# Designing a minibinder against a Pseudoalteromonas glutaredoxin family protein

Target sequence: MKSLAKYTTIFFITVCLGALLGQYALPTVKGLFKEPAIEVGNYQHVGITDIDKVKIYTVDWCDFCAKAKEMLDKHHVKYIEIDIEKNPQGLKEFEQLSGDGFPLIIIENMLFRGFFEGPIKQKLIDSNIITA

Starting minibinder: DEREELIKRFIRRFKAFRSEFRQYAQQNGYEEDEEARELFADLYRAARKGDLAKFERLMEEFEEYTGEYIKDPKDQRSFRRQMERLVELFKELQ

Modelled complex:
Amino acid sequence: MKSLAKYTTIFFITVCLGALLGQYALPTVKGLFKEPAIEVGNYQHVGITDIDKVKIYTVDWCDFCAKAKEMLDKHHVKYIEIDIEKNPQGLKEFEQLSGDGFPLIIIENMLFRGFFEGPIKQKLIDSNIITA
Amino acid sequence: DEREELIKRFIRRFKAFRSEFRQYAQQNGYEEDEEARELFADLYRAARKGDLAKFERLMEEFEEYTGEYIKDPKDQRSFRRQMERLVELFKELQ
């Protein structure tokens, strides 16, 4: 309870200082830690179909993007890669998905906010994209 | 227009920097702790204030902190490059 009150007070002061400055060069720190690492949803709106089951959003300076593609290639997985710095529609999709880092990976009905090799491989198995 | 795009690029890259650390931590079996969360908050606050000297000092502190979690030299070099590019973007915003 004491620790919670301390952090609540620090958070409140930070938010109030941001509002008082009023000259918004950068937004406040709210929302930096908002999204879950793995979610379930419907991703038809960004092109996931019965044929195109795997999509990865990348940038070319991303180390974990290279690691993710290496794994997908090793297992002969068909996937769509979108570099969001080179593809304006891809950036729009990334923002609609509340992208907060790279890679952003969709496999059928699951969204992964980063390269988590074990869970991703298990989902590829569960989706019959690769064999166990 | 142009400045607004730089701001968007900085925020996106700052979030990506945070995301990359989280992925390294999970890969190595570590949970992000209170010190890491406070360092990210302090970095962002220094950027909001336009305080480049403090931002650079905090980046050095963060590199020392992450040395326990990022052991592979290739990964260390890659993470350092991300930090350097974030500082470059911050300088462009000045």

None of these binders was made or assayed; all structures and binding outcomes are predictions.

## Design 1: R37D, E38Q, Q82K

Set against the starting binder, R37D, E38Q and Q82K came out behind in predicted affinity. Neither helix 2 position, 37 or 38, held the target steadily before or after. On helix 4, Lys82 traded glutamine's hydrogen bond to the target's Trp61 backbone for a salt bridge with Asp63. The binder shifted, however, and its Ile7, Phe10 and Ile11 lost contact with the target's Leu26 and Pro27, which may have outweighed the new charge pairing.

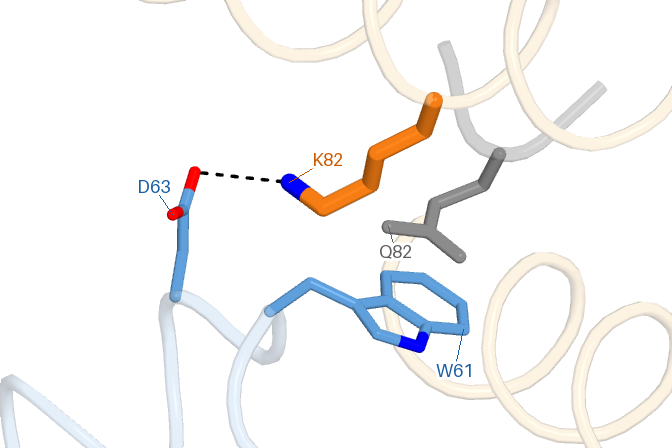
Q82K near the target's Trp61 and Asp63, with the old side chain gray, the new one orange and target residues blue. In every panel, a dashed line is a polar contact in that particular model; only those that persist from model to model count as bonds in the text.

## Design 2: F14G, R18D, Y44F

With F14G, R18D and Y44F, modelled binding was severely impaired. No reliable complex emerged. The binder's Phe14 and Arg18, on helix 1, had rested on the target's Leu32 and Phe33, while Tyr44, on helix 2, covered Leu26, Pro27 and Val29. Phenylalanine lacks the hydroxyl that presumably bonded to Pro27's backbone, and glycine both removes packing and destabilizes helices.

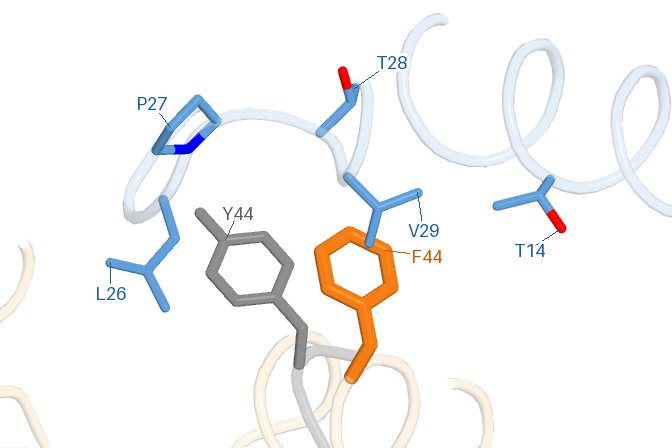
Y44F, overlaid on the earlier pose, with target residues Leu26, Pro27 and Val29.

## Design 3: R18W, Q23V, Q82M

Predicted affinity for R18W, Q23V and Q82M fell sharply. In a shifted pose, the binder's Trp18 reached both Leu32 and Phe33 of the target, but Met82 let go of Trp61. On helix 1, Gln23 had hydrogen-bonded to the target backbone at Phe102 and Phe115. Valine's side chain cannot do that, a plausible part of the cost.

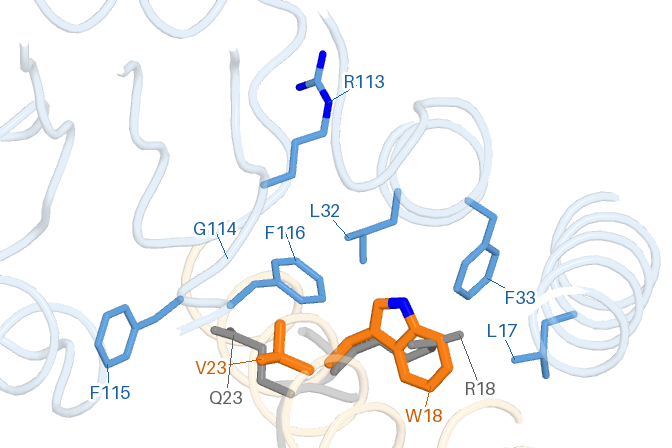
Q23V and R18W with the target's Leu32, Phe33, Gly114 and Phe116, the old binder overlaid on the new pose.

## Design 4: A16M, R18S, Y24F

The computed consequence of A16M, R18S and Y24F was much weaker binding. No dependable pose was found. The binder's Ala16 had nestled against the target's Trp61 and Phe102, where methionine might be a tight fit. Ser18 offered little to cover the target's Phe33, and Phe24 lacked tyrosine's hydroxyl for bonding to Asp63.

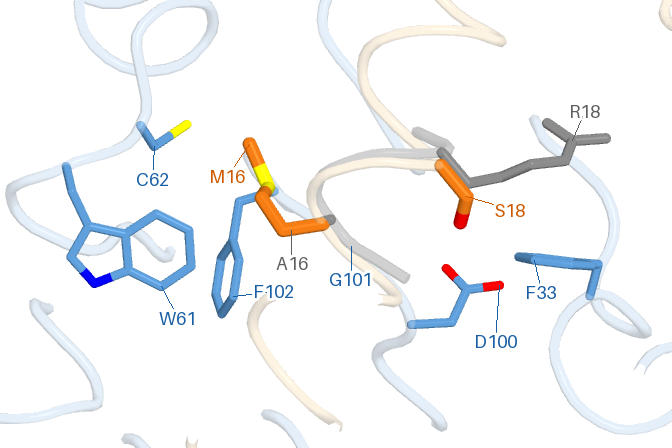
A16M and R18S with the target's Phe33, Trp61 and Phe102.

## Design 5: F10V, I11L, E20K

F10V, I11L and E20K trailed the current lead, still the starting binder, in predicted affinity. The binder's Glu20 had sat near the target's like-charged Asp63, and lysine turned that into a salt bridge, though without packing on Phe64. Meanwhile the binder moved, and its Val10 and Leu11 lost the target's Leu26 and Pro27. Better charge matching apparently did not repay the lost hydrophobic contact.

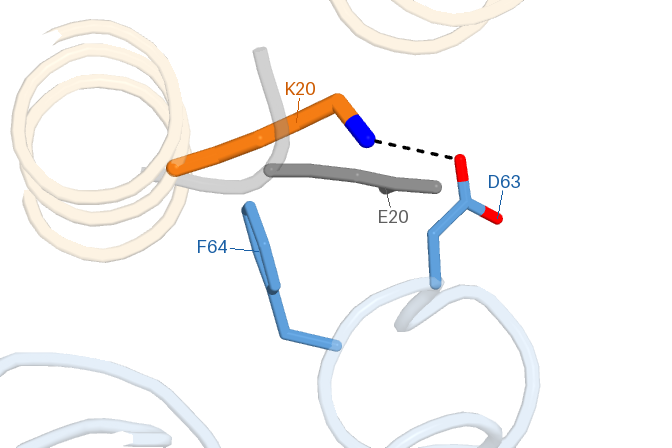
E20K beside the target's Asp63 and Phe64.

## Design 6: I7Q, E20R, Y44I

Modelled binding for I7Q, E20R and Y44I was greatly impaired. The binder's Arg20 paired with the target's Asp63 and kept Phe64. But the pose changed, and neither polar Gln7 nor the smaller Ile44 held the target's Ala25–Val29 stretch, again suggesting that this greasy patch mattered more.

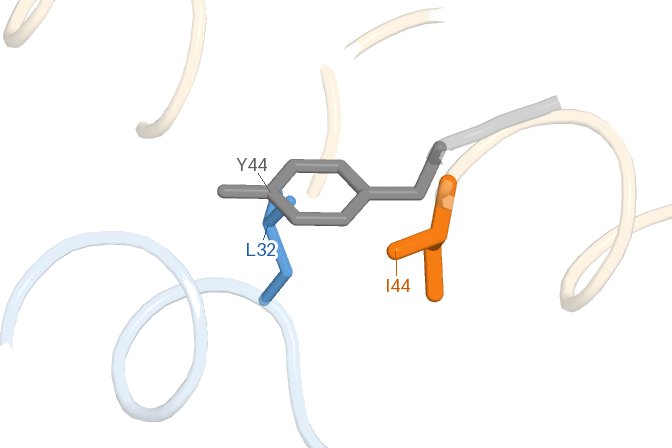
Y44I and the target's Leu32, with the old binder overlaid on the new pose.

## Design 7: S19H, Q27Y, A41W

Predicted affinity for S19H, Q27Y and A41W stayed about the same. The binder's Ser19 had only grazed the target; histidine packed against Gly101 and Phe102 and bonded to the Arg113 backbone. Tyr27 added the target's Lys67 to an existing Phe64 contact, and Trp41 newly reached Val29 and Phe33. The binder's Phe14 lost the target's Leu32, perhaps offsetting these gains, and the replacements were not kept.

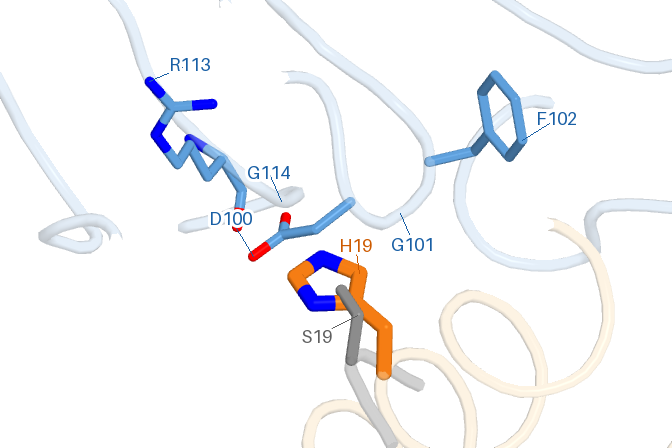
S19H among the target's Gly101, Phe102 and Arg113.

## Design 8: F14W, S19D, E20D

F14W, S19D and E20D greatly weakened predicted binding. No trustworthy pose remained, so explanations are tentative. In the earlier arrangement, the binder's Asp19 and Asp20 would lie near the target's acidic Asp100 and Asp63, and Trp14 would need more room against Leu32.

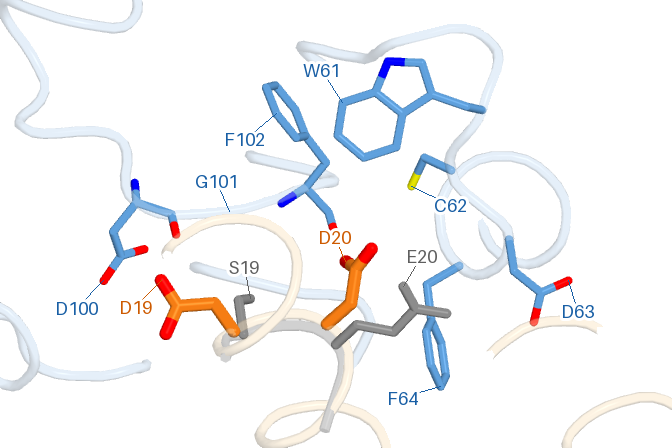
E20D and S19D, overlaid on the earlier pose, near the target's Asp63, Phe64 and Asp100.

## Design 9: K15E, E34A, R48K

In computed affinity, K15E, E34A and R48K came out far behind the current lead. The binder's Lys15 had lain against the target's Leu32 and Asp100; glutamate, sharing the aspartate's charge, merely brushed Asp100. On helix 2, Lys48 lost arginine's backbone hydrogen bond to the target's Leu26 and its packing on Thr28. Position 34 stayed out of contact, and the binder shifted.

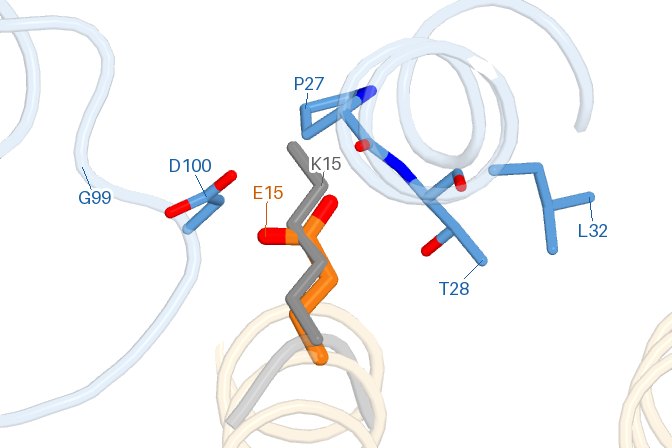
K15E with the target's Leu32 and Asp100.

## Design 10: K15D, R22Y, A47R

The model gave K15D, R22Y and A47R badly impaired binding. The binder's Asp15, like glutamate before it, scarcely met the target's Asp100, consistent with repulsion. Tyr22 found the target's Leu32, but Arg47 made no lasting contact, and the repositioned helix 1 lost Leu26 and Pro27.

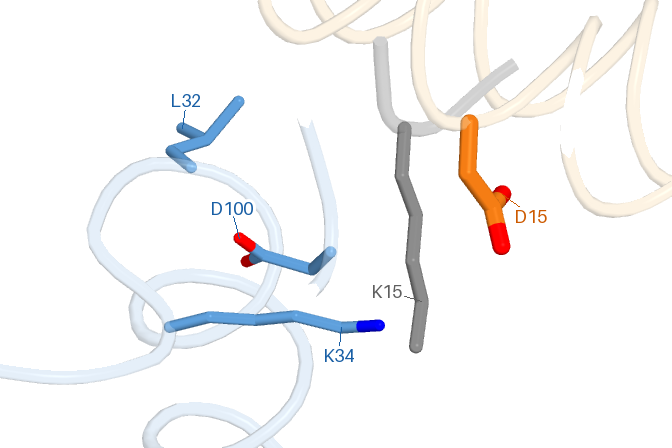
K15D with the target's Leu32 and Asp100.

## Design 11: R12W, E34D, R48M

Predicted affinity for R12W, E34D and R48M dropped steeply. The complex could not be placed with confidence. The binder's Arg12 had only skimmed the target around Ile84, and Glu34 had no stable contact. The clearest chemical loss was at binder position 48, where methionine cannot donate arginine's hydrogen bond to the target's Leu26 backbone.

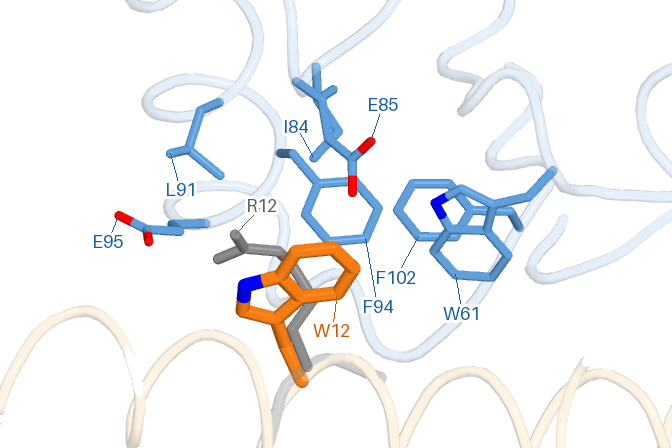
R12W, overlaid on the earlier pose, near the target's Ile84, Glu85 and Leu91.

## Design 12: R13V, A16M, Q26I

The expected consequence of R13V, A16M and Q26I was far weaker binding. The binder's short Val13 lost arginine's contact with the target's Trp61. Met16 kept Trp61 and Phe102 and added Gly101, while Ile26 stayed on Phe116. Both A16M designs fared badly, hinting at crowding, though neither tested it alone.

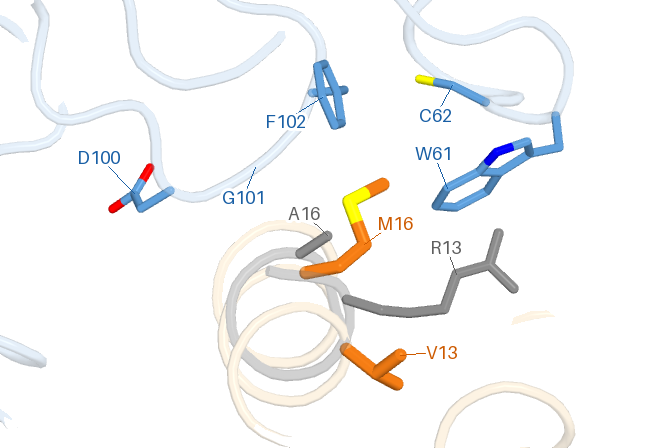
A16M and R13V with the target's Trp61, Gly101 and Phe102.

## Design 13: F17L, A41I, E92R

F17L, A41I and E92R came out ahead of the current lead in predicted affinity. Binder positions 17 and 92 had no persistent target contact either way, but Ile41 reached the target's Phe33, which alanine had not. The binder's Tyr44 also gained the target's Leu32, and Ser78 bonded to Asp63. Extra hydrophobic packing may have helped, although Trp41 had reached Phe33 too without a net gain. All three replacements were carried forward.

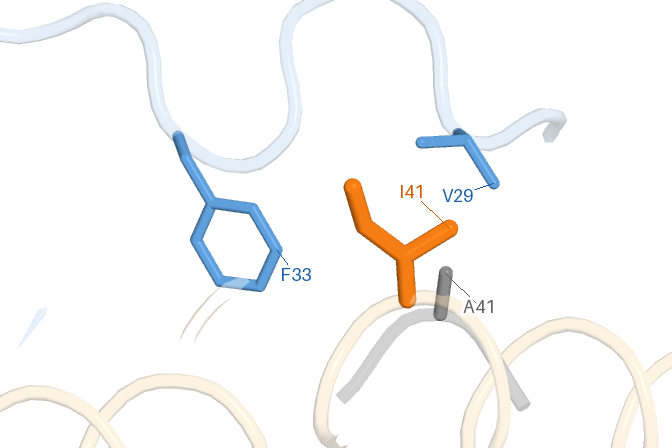
A41I beside the target's Val29 and Phe33.

## Design 14: R3I, R12P, Y44R

Modelled binding for R3I, R12P and Y44R was heavily impaired. No convincing pose emerged. The binder's Arg3 had been out of contact, but Pro12 probably disrupted helix 1, and Arg44 put a charge where tyrosine had covered the target's nonpolar Pro27, Val29 and Leu32.

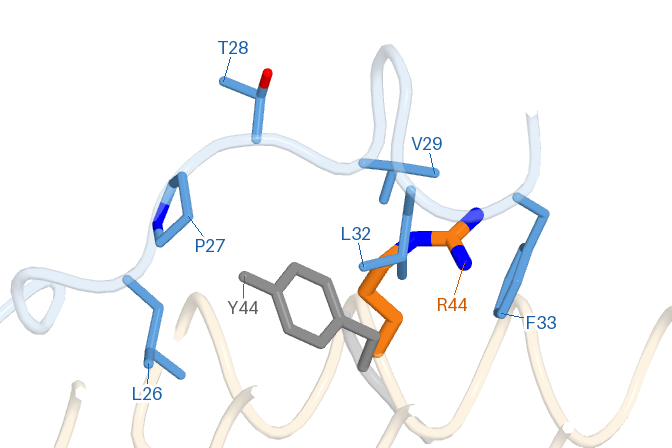
Y44R, overlaid on the earlier pose, with the target's Pro27, Val29 and Leu32.

## Design 15: Q23N, F40D, R48S

Predicted affinity for Q23N, F40D and R48S went down a long way. Again the pose was uncertain. The binder's Asn23 and Ser48 may have been too short for their predecessors' hydrogen bonds to the target backbone, and Asp40 replaced a ring that had packed against the target's Phe33 with a charge.

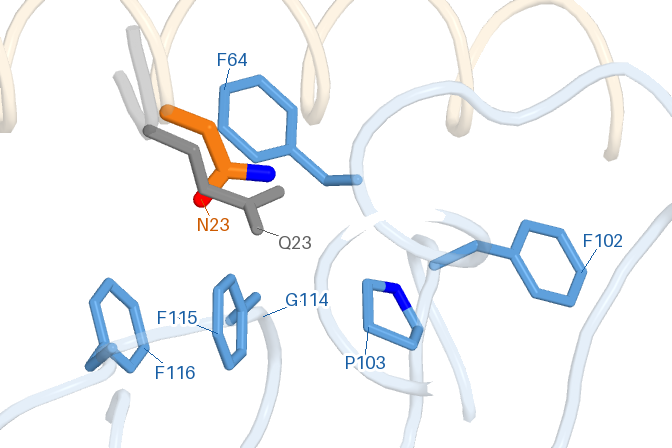
Q23N near the target's Phe64, Phe102 and Phe115.

## Design 16: I11V, S19N, R37D

I11V, S19N and R37D roughly preserved computed binding. The binder's smaller Val11 kept the target's Pro27 but lost Leu26, and Asp37 loosened the Phe33 contact that arginine made in the current lead. Asn19 gained hydrogen bonds to the target's Asp100 and Arg113 backbone. Gains and losses seemingly cancelled, and the lead was unchanged.

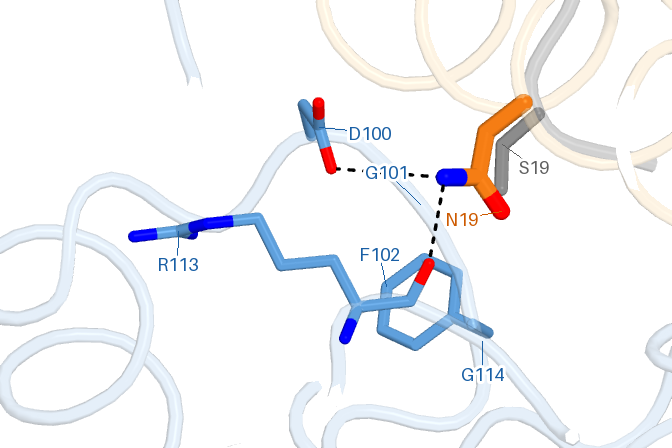
S19N with the target's Asp100, Gly101 and Arg113.

## Design 17: I11V, Y24H, Q82K

Against the current lead, I11V, Y24H and Q82K came out ahead in predicted affinity. The binder's Val11 again retained Pro27 on the target. His24 stayed on the target's Phe64 but gave up tyrosine's bond to Asp63, which Lys82 now salt-bridged while keeping the Trp61 backbone bond lost in design 1. The binder's Arg12 also paired with the target's Glu85. Since I11V and Q82K had each appeared without a gain, context probably mattered. All three were carried forward.

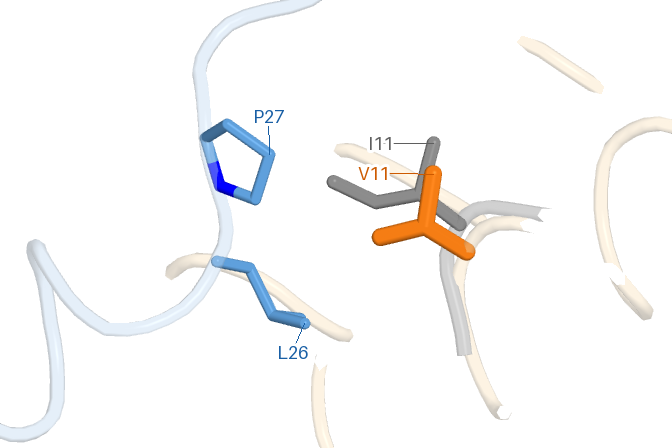
I11V beside the target's Leu26 and Pro27.

## Design 18: R12M, Q23D, A47I

The model showed strongly impaired binding for R12M, Q23D and A47I. The binder's Met12 packed on the target's Ile84 and Leu91 but forfeited the Glu85 salt bridge. Asp23 kept the target's Phe64 but lost the backbone bonds to Phe102 and Phe115, plausibly because it is shorter and lacks an amide donor. Ile47 reached the target's Leu21 in a shifted pose that pulled the binder's Phe10 and Val11 off Leu26 and Pro27.

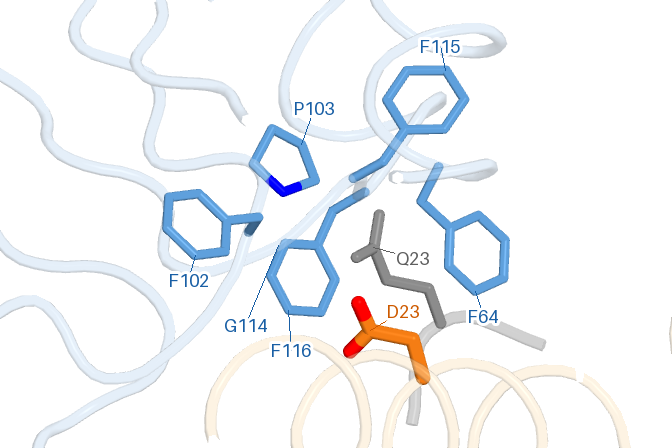
Q23D near the target's Phe64, Phe102 and Phe115.

## The final binder and the target's preferences

Design 17 was best overall, carrying I11V, F17L, Y24H, A41I, Q82K and E92R. Its interface was confidently modelled, and its predicted binding far exceeded the starting binder's.

Final sequence: DEREELIKRFVRRFKALRSEFRQHAQQNGYEEDEEARELFIDLYRAARKGDLAKFERLMEEFEEYTGEYIKDPKDQRSFRRKMERLVELFKRLQ

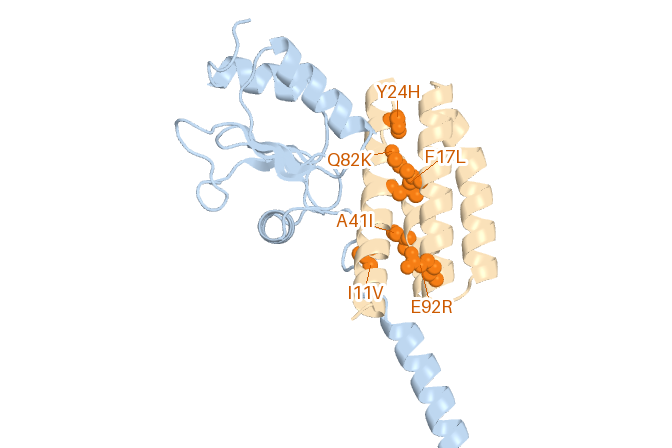
The final complex, with the target pale blue, the binder pale orange and side chains that differ from the start as orange spheres.

Because replacements always came together, single-position preferences remain inferences. The predictions favored hydrophobic cover for the target's Leu26–Phe33 loop, supplied by the binder's Ile7, Phe10, Val11, Phe14, Phe40 and Tyr44, with Arg18 lying on Phe33. They also favored side chains able to hydrogen-bond to the target backbone: binder Gln23 to Phe102 and Phe115, Tyr44 to Pro27, and Arg48 to Leu26. Every design altering one of those three fared far worse.

Around the target's Trp61, the preferred binder residues were a small Ala16 and a long Arg13, while His24 sufficed against Phe64. Basic binder residues suited the target's acids: Arg12 at Glu85, Lys15 at Asp100 and Lys82 at Asp63. The predictions argued against acids at binder positions 15 and 19, glycine or proline within helix 1, and any new salt bridge bought at the expense of packing on the target's Leu26 and Pro27.